Target, a DUF4406 domain-containing protein from Eubacteriales: MTQTKGVVYLAGPISSNLDGYQREFSIARELVRGAGYTTVDSTFLPLGLKENDYMRISLAVLEAADTVVALKGWTHSQGAQIEWAYAQRTGKRRLTLAQFCEENNILNAPEDTEVGKREKAG
Starting binder, a nanobody of 118 residues: QVKLEESGGGLVQAGGSLRLSCAASGSTSRASVTGWFRQAPGKEREFVADILNVKNTKYYADSVKGRFTIYRDNYKNTVYLQMNSLKPEDTAVYYCNAEDIIQEIDYWGQGTQVTVSS

This is the structural model for those sequences.
Amino acid sequence: MTQTKGVVYLAGPISSNLDGYQREFSIARELVRGAGYTTVDSTFLPLGLKENDYMRISLAVLEAADTVVALKGWTHSQGAQIEWAYAQRTGKRRLTLAQFCEENNILNAPEDTEVGKREKAG
Amino acid sequence: QVKLEESGGGLVQAGGSLRLSCAASGSTSRASVTGWFRQAPGKEREFVADILNVKNTKYYADSVKGRFTIYRDNYKNTVYLQMNSLKPEDTAVYYCNAEDIIQEIDYWGQGTQVTVSS
Repeated sequence: MTQTKGVVYLAGPISSNLDGYQREFSIARELVRGAGYTTVDSTFLPLGLKENDYMRISLAVLEAADTVVALKGWTHSQGAQIEWAYAQRTGKRRLTLAQFCEENNILNAPEDTEVGKREKAG
Repeated sequence: QVKLEESGGGLVQAGGSLRLSCAASGSTSRASVTGWFRQAPGKEREFVADILNVKNTKYYADSVKGRFTIYRDNYKNTVYLQMNSLKPEDTAVYYCNAEDIIQEIDYWGQGTQVTVSS
């Protein structure tokens, strides 16, 4: 497996955004993986588990990451807030998705440099 | 300040097609997501499709996969939604949305009506 720049845990609302979380996590994965990182998160867990089981498993997944990236709405998610605080206590890097994008120059992807002016579109 | 203007809505028979346009005026952030939401009478606004500006990565609601296609014309600063095989259930007001990930700001258009008759 090709080595990546590191492992990023994605922390964001799930239970408070049941209709939209899949989309939000998908966007974040594309941006973070596109910058050369491996991502992990807890969206693989089925609905219906007890809250402390979600939390226990999510923190174990978080342990695999060097960095936590917080998604839109994380300040209103108890789970994401706990993950953020845990990351702080255990010495992991912490960024919002906005900060991650700026730091990694995602807006200046090589494919968009000079070719963007001639980009084909409908 | 970004301003979004939708066009292309209308009345169409089931099985037909429409193409919605969302023209942006002003500069959008390079880390932005532009897309479409829709709201049928008596229902909450729901996600339809979006496209990530940087890599043109696209995401679709399950209810429209295979029938709708989103794409961008960066030259015209316009995002299109091609809607094929339309069903009466697709009847709604369609809103263009642009989310600036860096500034964490959402921009919304005024909406365009799509009505699909039986």

Residues are numbered sequentially along each chain, so the binder's numbers follow no antibody scheme. The target's site combines a helical stretch from Arg23 to Leu31, a second around Leu97 to Glu102, the loop from Ile106 to Ala109, the acidic residues Glu111 and Asp112, and Lys72 in a separate loop. It therefore offers greasy patches ringed by charge.

The starting binder meets it with all three CDR loops. In CDR1, Arg30 lies against the target's Leu107 and Val33 against Ile27. In CDR2, Asp50 forms a salt bridge with Arg23, Leu52 covers Glu30 and Leu31, and Tyr59 rests on Arg23 and Ser26. In CDR3, Glu99 pairs with Lys72, while Ile101 and Ile102 reach Leu97, Glu102 and Leu107. Every structure and outcome below is a computed estimate, still to be confirmed by experiment. Each variant is compared with the incumbent, the best design so far.

Variant 1: positions 30, 50, 57 and 104

The substitutions are arginine 30 to phenylalanine, aspartate 50 to serine, threonine 57 to proline and glutamate 104 to arginine. Together they make the binder less likely to bind, by the model, and the incumbent stays. Asp50 had paired with the target's Arg23, and Thr57 had touched Glu30. The model finds no reliable placement for the variant, so its new contacts can't be read. One plausible factor is that serine carries no charge to offer Arg23, but four changes came at once.

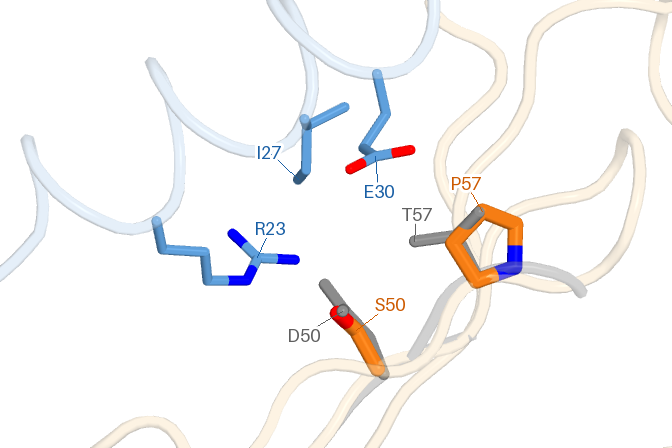
Threonine 57 to proline and aspartate 50 to serine, laid onto the earlier pose, near target Arg23, Ile27 and Glu30; old side chains are gray, new ones orange and target residues blue. Dashes in these pictures mark polar contacts in a single prediction; the text follows the consensus of the predictions, so the two can differ.

Variant 2: position 30

The substitution is arginine 30 to tryptophan, alone. Predicted binding is essentially unchanged, and the incumbent is kept. Arg30 had rested on the target's Leu107; Trp30 makes no lasting contact. The arginine's touch on Leu107 probably counts for little in this prediction.

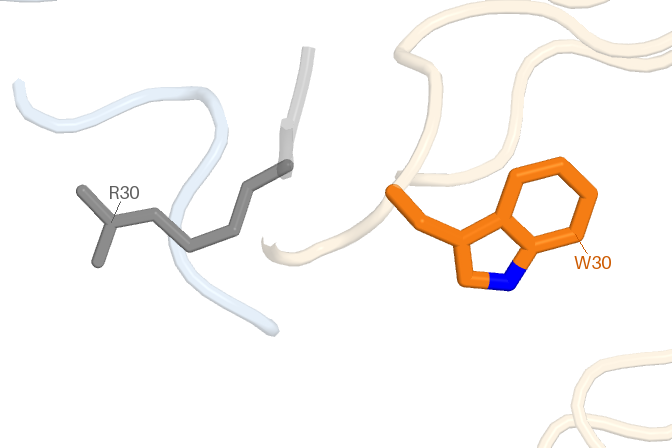
Arginine 30 to tryptophan, with the old binder laid onto the new pose; no target residue is close enough to be drawn.

Variant 3: positions 33, 54, 57 and 102

The substitutions are valine 33 to leucine, valine 54 to isoleucine, threonine 57 to serine and isoleucine 102 to leucine. This variant is predicted to bind more tightly and becomes the incumbent. Leu33 still covers the target's Ile27. Ile54 now settles on Leu107, Ser57 hydrogen-bonds to Glu30, and Leu102 spans Cys101, Glu102, Leu107 and Asn108. The binder also shifts, and Tyr59 gains Ile27 and a hydrogen bond to Glu30. Fuller greasy contact around Leu107 may help, though the four effects can't be separated.

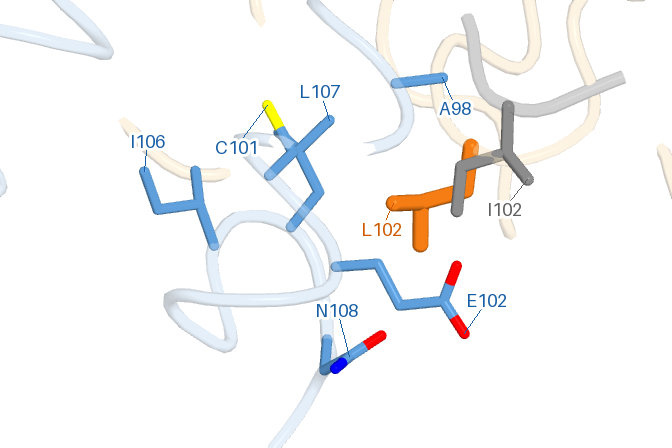
Isoleucine 102 to leucine, near target Ala98, Cys101, Glu102, Ile106, Leu107 and Asn108.

Variant 4: position 52

The substitution is leucine 52 to valine, alone. It is much less likely to bind, by the model, and is dropped. Leu52 covers the target's Glu30 and Leu31; with valine, no trustworthy pose emerges. Valine is one carbon shorter, so it may fill this spot poorly. Because nothing else changed, the large loss belongs to this position.

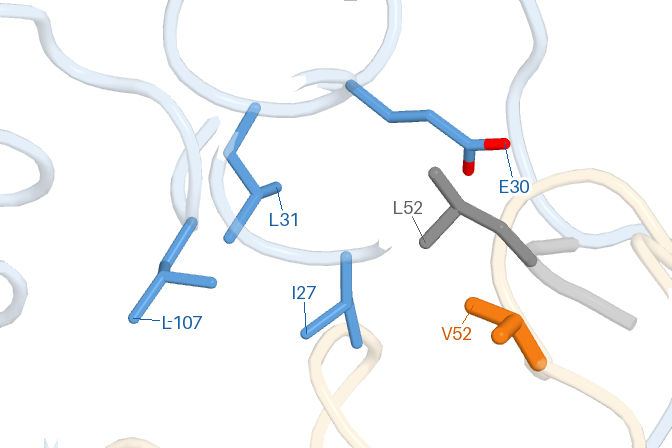
Leucine 52 to valine, near target Ile27, Glu30, Leu31 and Leu107.

Variant 5: positions 52 and 57

The substitutions are leucine 52 to phenylalanine and serine 57 to threonine. The pair is predicted to bind far more weakly, so the incumbent stands. Leu52 had lain on the target's Glu30 and Leu31, and Ser57 had hydrogen-bonded to Glu30. The model can't place the variant with confidence. Phenylalanine is bulkier than leucine and may crowd the spot, but threonine's share is unknown.

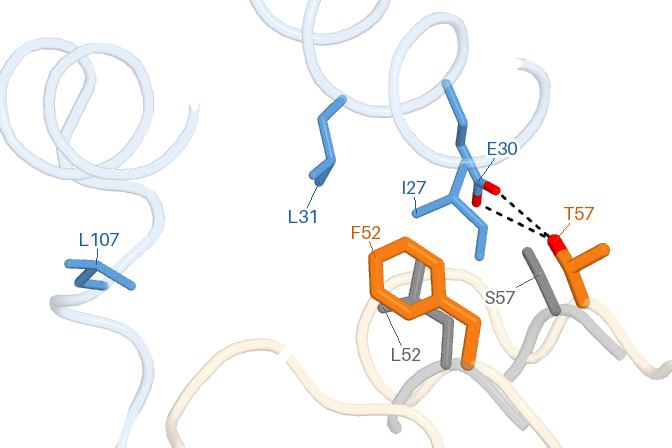
Leucine 52 to phenylalanine and serine 57 to threonine, near target Ile27, Glu30, Leu31 and Leu107.

Variant 6: positions 50 and 101

The substitutions are aspartate 50 to tyrosine and isoleucine 101 to tryptophan. By the model, this variant is far less likely to bind, and it isn't carried forward. Asp50 held a salt bridge with the target's Arg23, while Ile101 sat against Leu97 and Leu107. No dependable pose replaces them. Tyrosine can't supply the negative charge that Arg23 had as a partner, which may explain part of the loss.

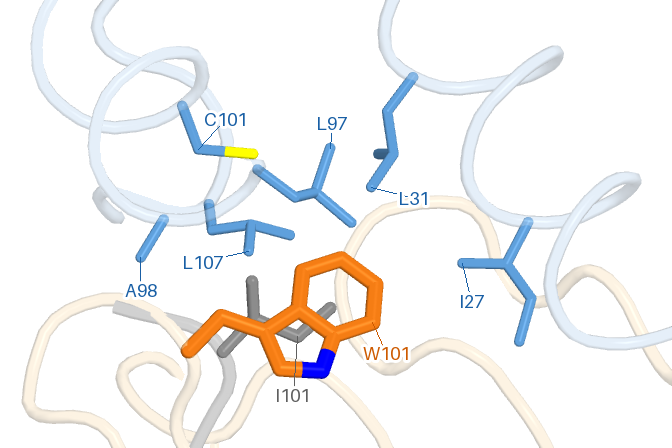
Isoleucine 101 to tryptophan, laid onto the earlier pose, near target Ile27, Leu31, Leu97, Ala98, Cys101 and Leu107.

Variant 7: positions 30, 52, 55 and 59

The substitutions are arginine 30 to lysine, leucine 52 to tryptophan, lysine 55 to glutamate and tyrosine 59 to glycine. Predicted binding weakens greatly, and the incumbent remains. Arg30 had only grazed the target's Ala109 and Glu111. Leu52 covered Glu30 and Leu31, Lys55 lay on Glu30, and Tyr59 met Ser26 and Ile27 while hydrogen-bonding to Glu30. The new pose is too uncertain to read. Glycine has no side chain to replace tyrosine's contacts, a likely contributor among four changes.

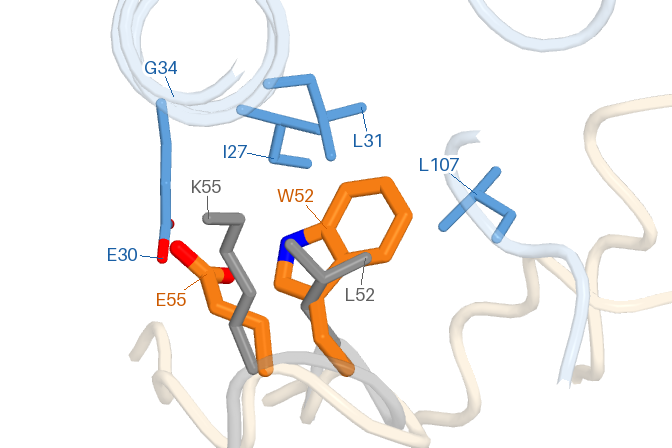
Lysine 55 to glutamate and leucine 52 to tryptophan, laid onto the earlier pose, near target Ile27, Glu30, Leu31, Gly34 and Leu107.

Variant 8: positions 30 and 33

The substitutions are arginine 30 to glutamine and leucine 33 to phenylalanine. The result is predicted to bind much more weakly, and the incumbent holds. Arg30 made only marginal contact with the target's Ala109 and Glu111, whereas Leu33 sat firmly on Ile27. The model offers no secure pose. Phenylalanine's extra bulk against Ile27 is one possible cause, but the pair doesn't isolate it.

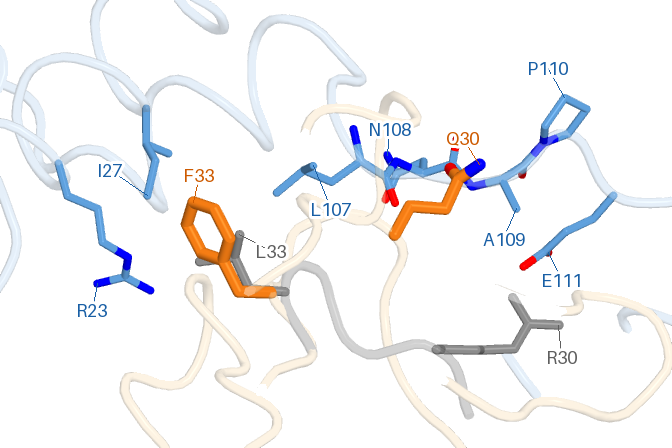
Arginine 30 to glutamine and leucine 33 to phenylalanine, laid onto the earlier pose, near target Arg23, Ile27, Leu107, Asn108, Ala109, Pro110 and Glu111.

Variant 9: positions 30, 99, 101 and 102

The substitutions are arginine 30 to phenylalanine, glutamate 99 to glutamine, isoleucine 101 to tryptophan and leucine 102 to tyrosine. This variant is far less likely to bind, by the model, and is set aside. Glu99 had a salt bridge with the target's Lys72, Ile101 covered Leu97 and Leu107, and Leu102 reached from Cys101 to Asn108. None of this can be traced in the variant, whose pose is unreliable. Neutral glutamine can't keep the salt bridge, which may be part of the trouble.

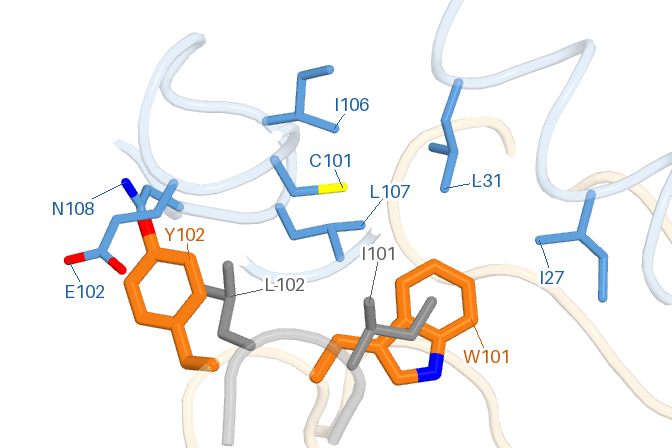
Isoleucine 101 to tryptophan and leucine 102 to tyrosine, laid onto the earlier pose, near target Ile27, Leu31, Cys101, Glu102, Ile106, Leu107 and Asn108.

Variant 10: positions 103 and 105

The substitutions are glutamine 103 to arginine and isoleucine 105 to arginine. The pair is predicted to bind more tightly and becomes the incumbent. Yet neither position holds a steady contact with the target, before or after. The only listed change is that Glu99 no longer packs against Lys72. The contacts don't explain the gain.

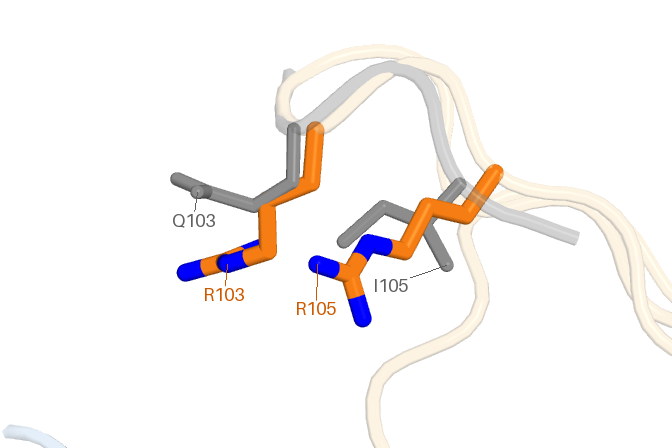
Glutamine 103 to arginine and isoleucine 105 to arginine; no target residue is close enough to be drawn.

Variant 11: positions 50, 53, 102 and 104

The substitutions are aspartate 50 to tryptophan, asparagine 53 to tryptophan, leucine 102 to methionine and glutamate 104 to glutamine. Predicted binding drops sharply, and the incumbent stays. Here the new pose can be read. Trp50 spreads over the target's Arg23, Ser26, Ile27 and Glu30 but gives up the salt bridge with Arg23. Met102 loses Cys101 and Asn108, Gln104 only brushes Thr96 and Ala98, and Trp53 touches nothing steadily. The binder shifts, and Leu52 leaves Glu30. Broad aromatic contact apparently doesn't make up for the lost charge pairing and the other changes.

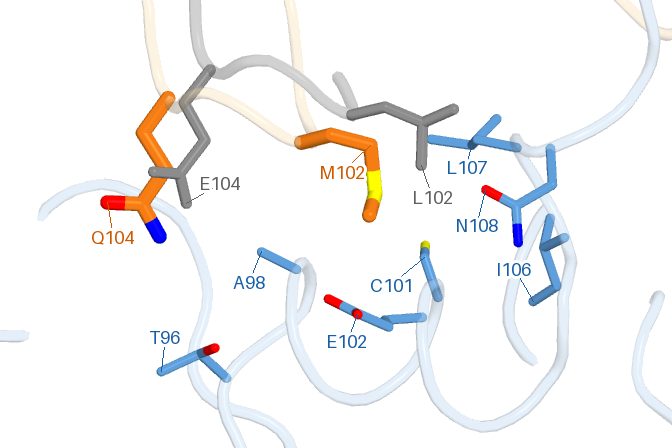
Leucine 102 to methionine and glutamate 104 to glutamine, near target Thr96, Ala98, Cys101, Glu102, Ile106, Leu107 and Asn108.

Variant 12: position 55

The substitution is lysine 55 to serine, alone. It is more likely to bind, by the model, and becomes the incumbent. Lys55 had lain along the target's Glu30; Ser55 hydrogen-bonds to it instead. A short polar side chain seems to suit this spot better than a long one, and here the credit is isolated.

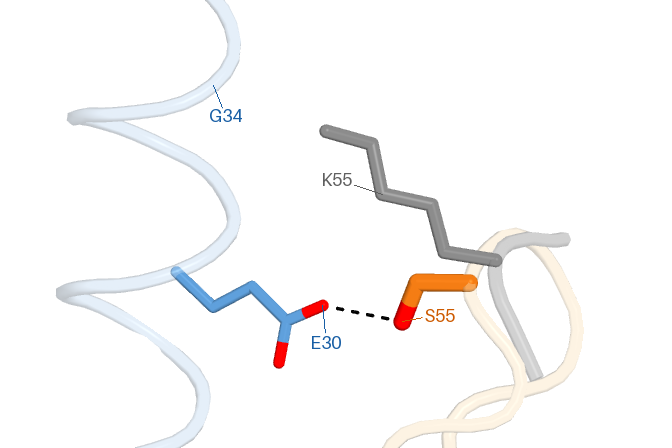
Lysine 55 to serine, near target Glu30 and Gly34.

Variant 13: positions 33, 50, 104 and 106

The substitutions are leucine 33 to tyrosine, aspartate 50 to arginine, glutamate 104 to arginine and aspartate 106 to glutamate. The variant is predicted to bind far more weakly and is not kept. In the incumbent, Leu33 covers the target's Ile27, Asp50 pairs with Arg23, Glu104 touches Ala98 and Asp106 pairs with Lys72. The model can't settle the new pose. Arginine at 50 would set positive charge against Arg23, a probable contributor.

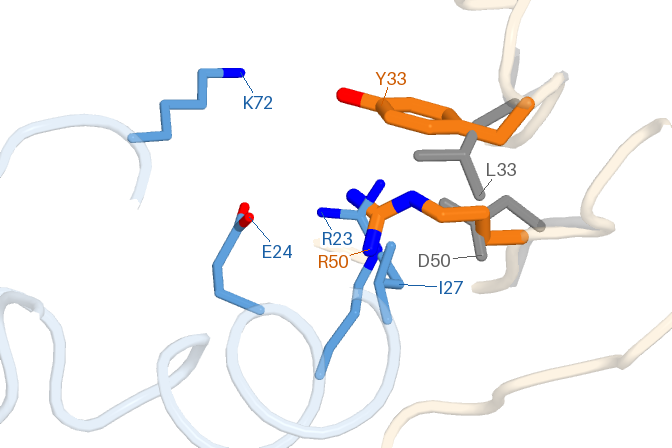
Aspartate 50 to arginine and leucine 33 to tyrosine, laid onto the earlier pose, near target Arg23, Glu24, Ile27 and Lys72.

Variant 14: positions 29, 55, 59 and 102

The substitutions are serine 29 to glycine, serine 55 to alanine, tyrosine 59 to glutamate and leucine 102 to isoleucine. By the model, binding becomes far less likely, and the incumbent stands. Ala55 loses the hydrogen bond to the target's Glu30. Glu59 keeps only Arg23, giving up Ser26, Ile27 and another hydrogen bond to Glu30. Ile102 loses Leu107 and Asn108, and as the pose shifts Arg30 loses its salt bridge with Asp112. Weaker polar contact with Glu30 may matter, though the changes are tangled together.

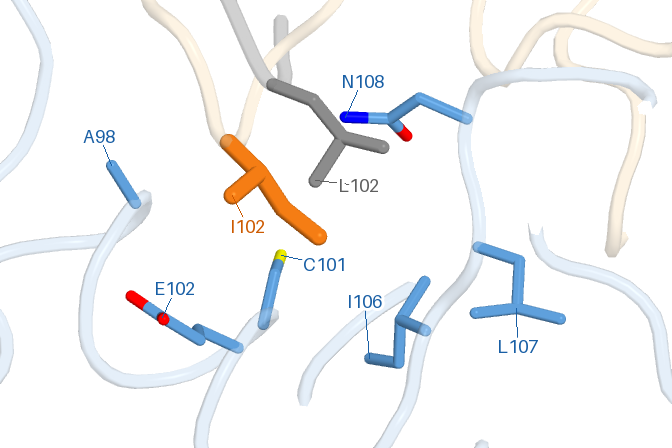
Leucine 102 to isoleucine, near target Ala98, Cys101, Glu102, Ile106, Leu107 and Asn108.

Variant 15: positions 55 and 102

The substitutions are serine 55 to arginine and leucine 102 to isoleucine. The pair is predicted to bind more weakly, so neither is carried forward. Arg55 gains contact of its own, lying on the target's Glu30 and Gly34 and hydrogen-bonding to Gly34's backbone. Ile102 loses Asn108. Elsewhere the shifted pose costs Tyr59 its hydrogen bond to Glu30 and Asp106 its salt bridge with Lys72. The local gain at 55 may be outweighed by these losses.

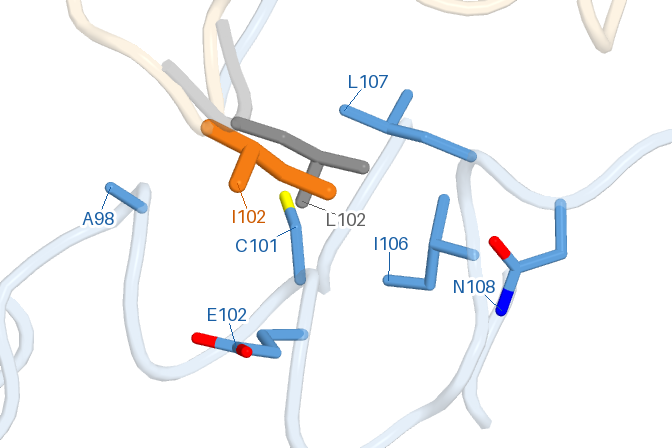
Leucine 102 to isoleucine in this variant, near target Ala98, Cys101, Glu102, Ile106, Leu107 and Asn108.

Variant 16: positions 31, 34, 56 and 100

The substitutions are alanine 31 to isoleucine, threonine 34 to leucine, asparagine 56 to glycine and aspartate 100 to glutamate. This variant is more likely to bind, by the model, and becomes the incumbent. None of the four residues steadily touches the target, before or after. Nearby, Ser29 gains a hydrogen bond to the target's Glu111 and Arg30 gains Ala109, while Leu102 loses Asn108. These small shifts don't clearly account for the improvement.

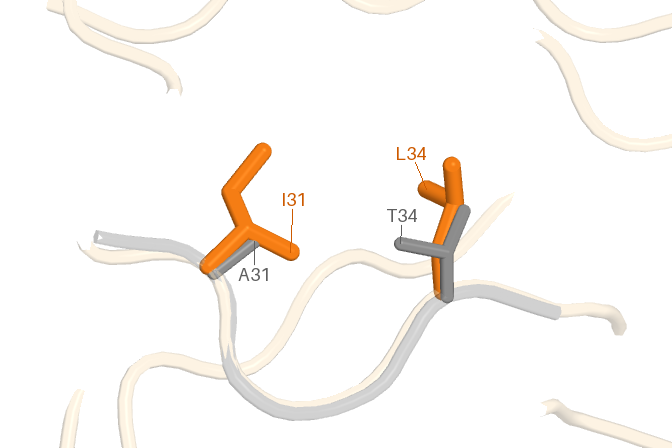
Alanine 31 to isoleucine and threonine 34 to leucine; no target residue is close enough to be drawn.

Variant 17: position 59

The substitution is tyrosine 59 to leucine, alone. It is predicted to bind more weakly, and the incumbent is kept. Tyr59 covers the target's Arg23, Ser26 and Ile27 and hydrogen-bonds to Glu30. Leu59 keeps Arg23 and Ser26 but loses the rest. Leucine's side chain has no polar group, so it can't make that hydrogen bond, a likely reason for the loss.

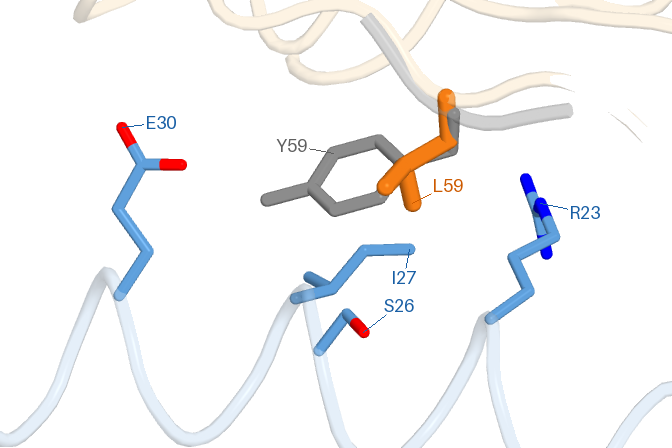
Tyrosine 59 to leucine, near target Arg23, Ser26, Ile27 and Glu30.

The design that stands at the end

The best design is variant 16, which carries the substitutions of variants 3, 10, 12 and 16. It is predicted to bind far more tightly than the starting binder, with a confident pose.

Final binder: QVKLEESGGGLVQAGGSLRLSCAASGSTSRISLLGWFRQAPGKEREFVADILNISGSKYYADSVKGRFTIYRDNYKNTVYLQMNSLKPEDTAVYYCNAEEILRERDYWGQGTQVTVSS

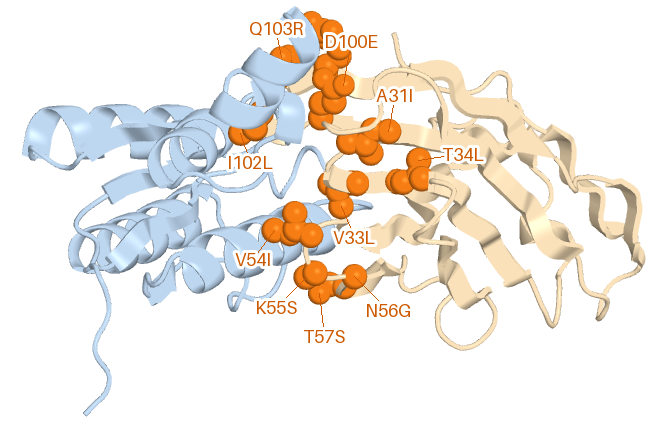
The whole final complex, with the target pale blue, the binder pale orange and the side chains that differ from the start as orange spheres.

What this target wants from a binder

The predictions favor a CDR2 that fits the Arg23 to Leu31 helix closely. Position 52 wants leucine: valine alone costs a great deal, and phenylalanine and tryptophan appear only in losing groups. Position 59 wants tyrosine, which joins broad contact to a hydrogen bond with Glu30; leucine alone does worse. Position 55 prefers serine to lysine, and its other replacements all sit in losing combinations.

Charge should answer charge. Aspartate at 50 faces the target's Arg23, and serine, tyrosine, tryptophan and arginine there all come in variants that lose, though never alone. Glutamate at 99 and aspartate at 106 pair with Lys72, and arginine at 30 can reach Glu111 and Asp112, although the early swap to tryptophan made no difference.

The greasy spots favor mid-sized aliphatic side chains: leucine at 33 by Ile27, isoleucine at 54 by Leu107, isoleucine at 101 by Leu97 and Leu107, and leucine at 102 by Cys101 and Leu107. Aromatic replacements at 33, 101 and 102 occur only in losing groups, so they are best avoided, with the doubt that shared changes leave. Finally, the gains from positions that never touch the target are a reminder that a contact list doesn't capture everything the model rewards.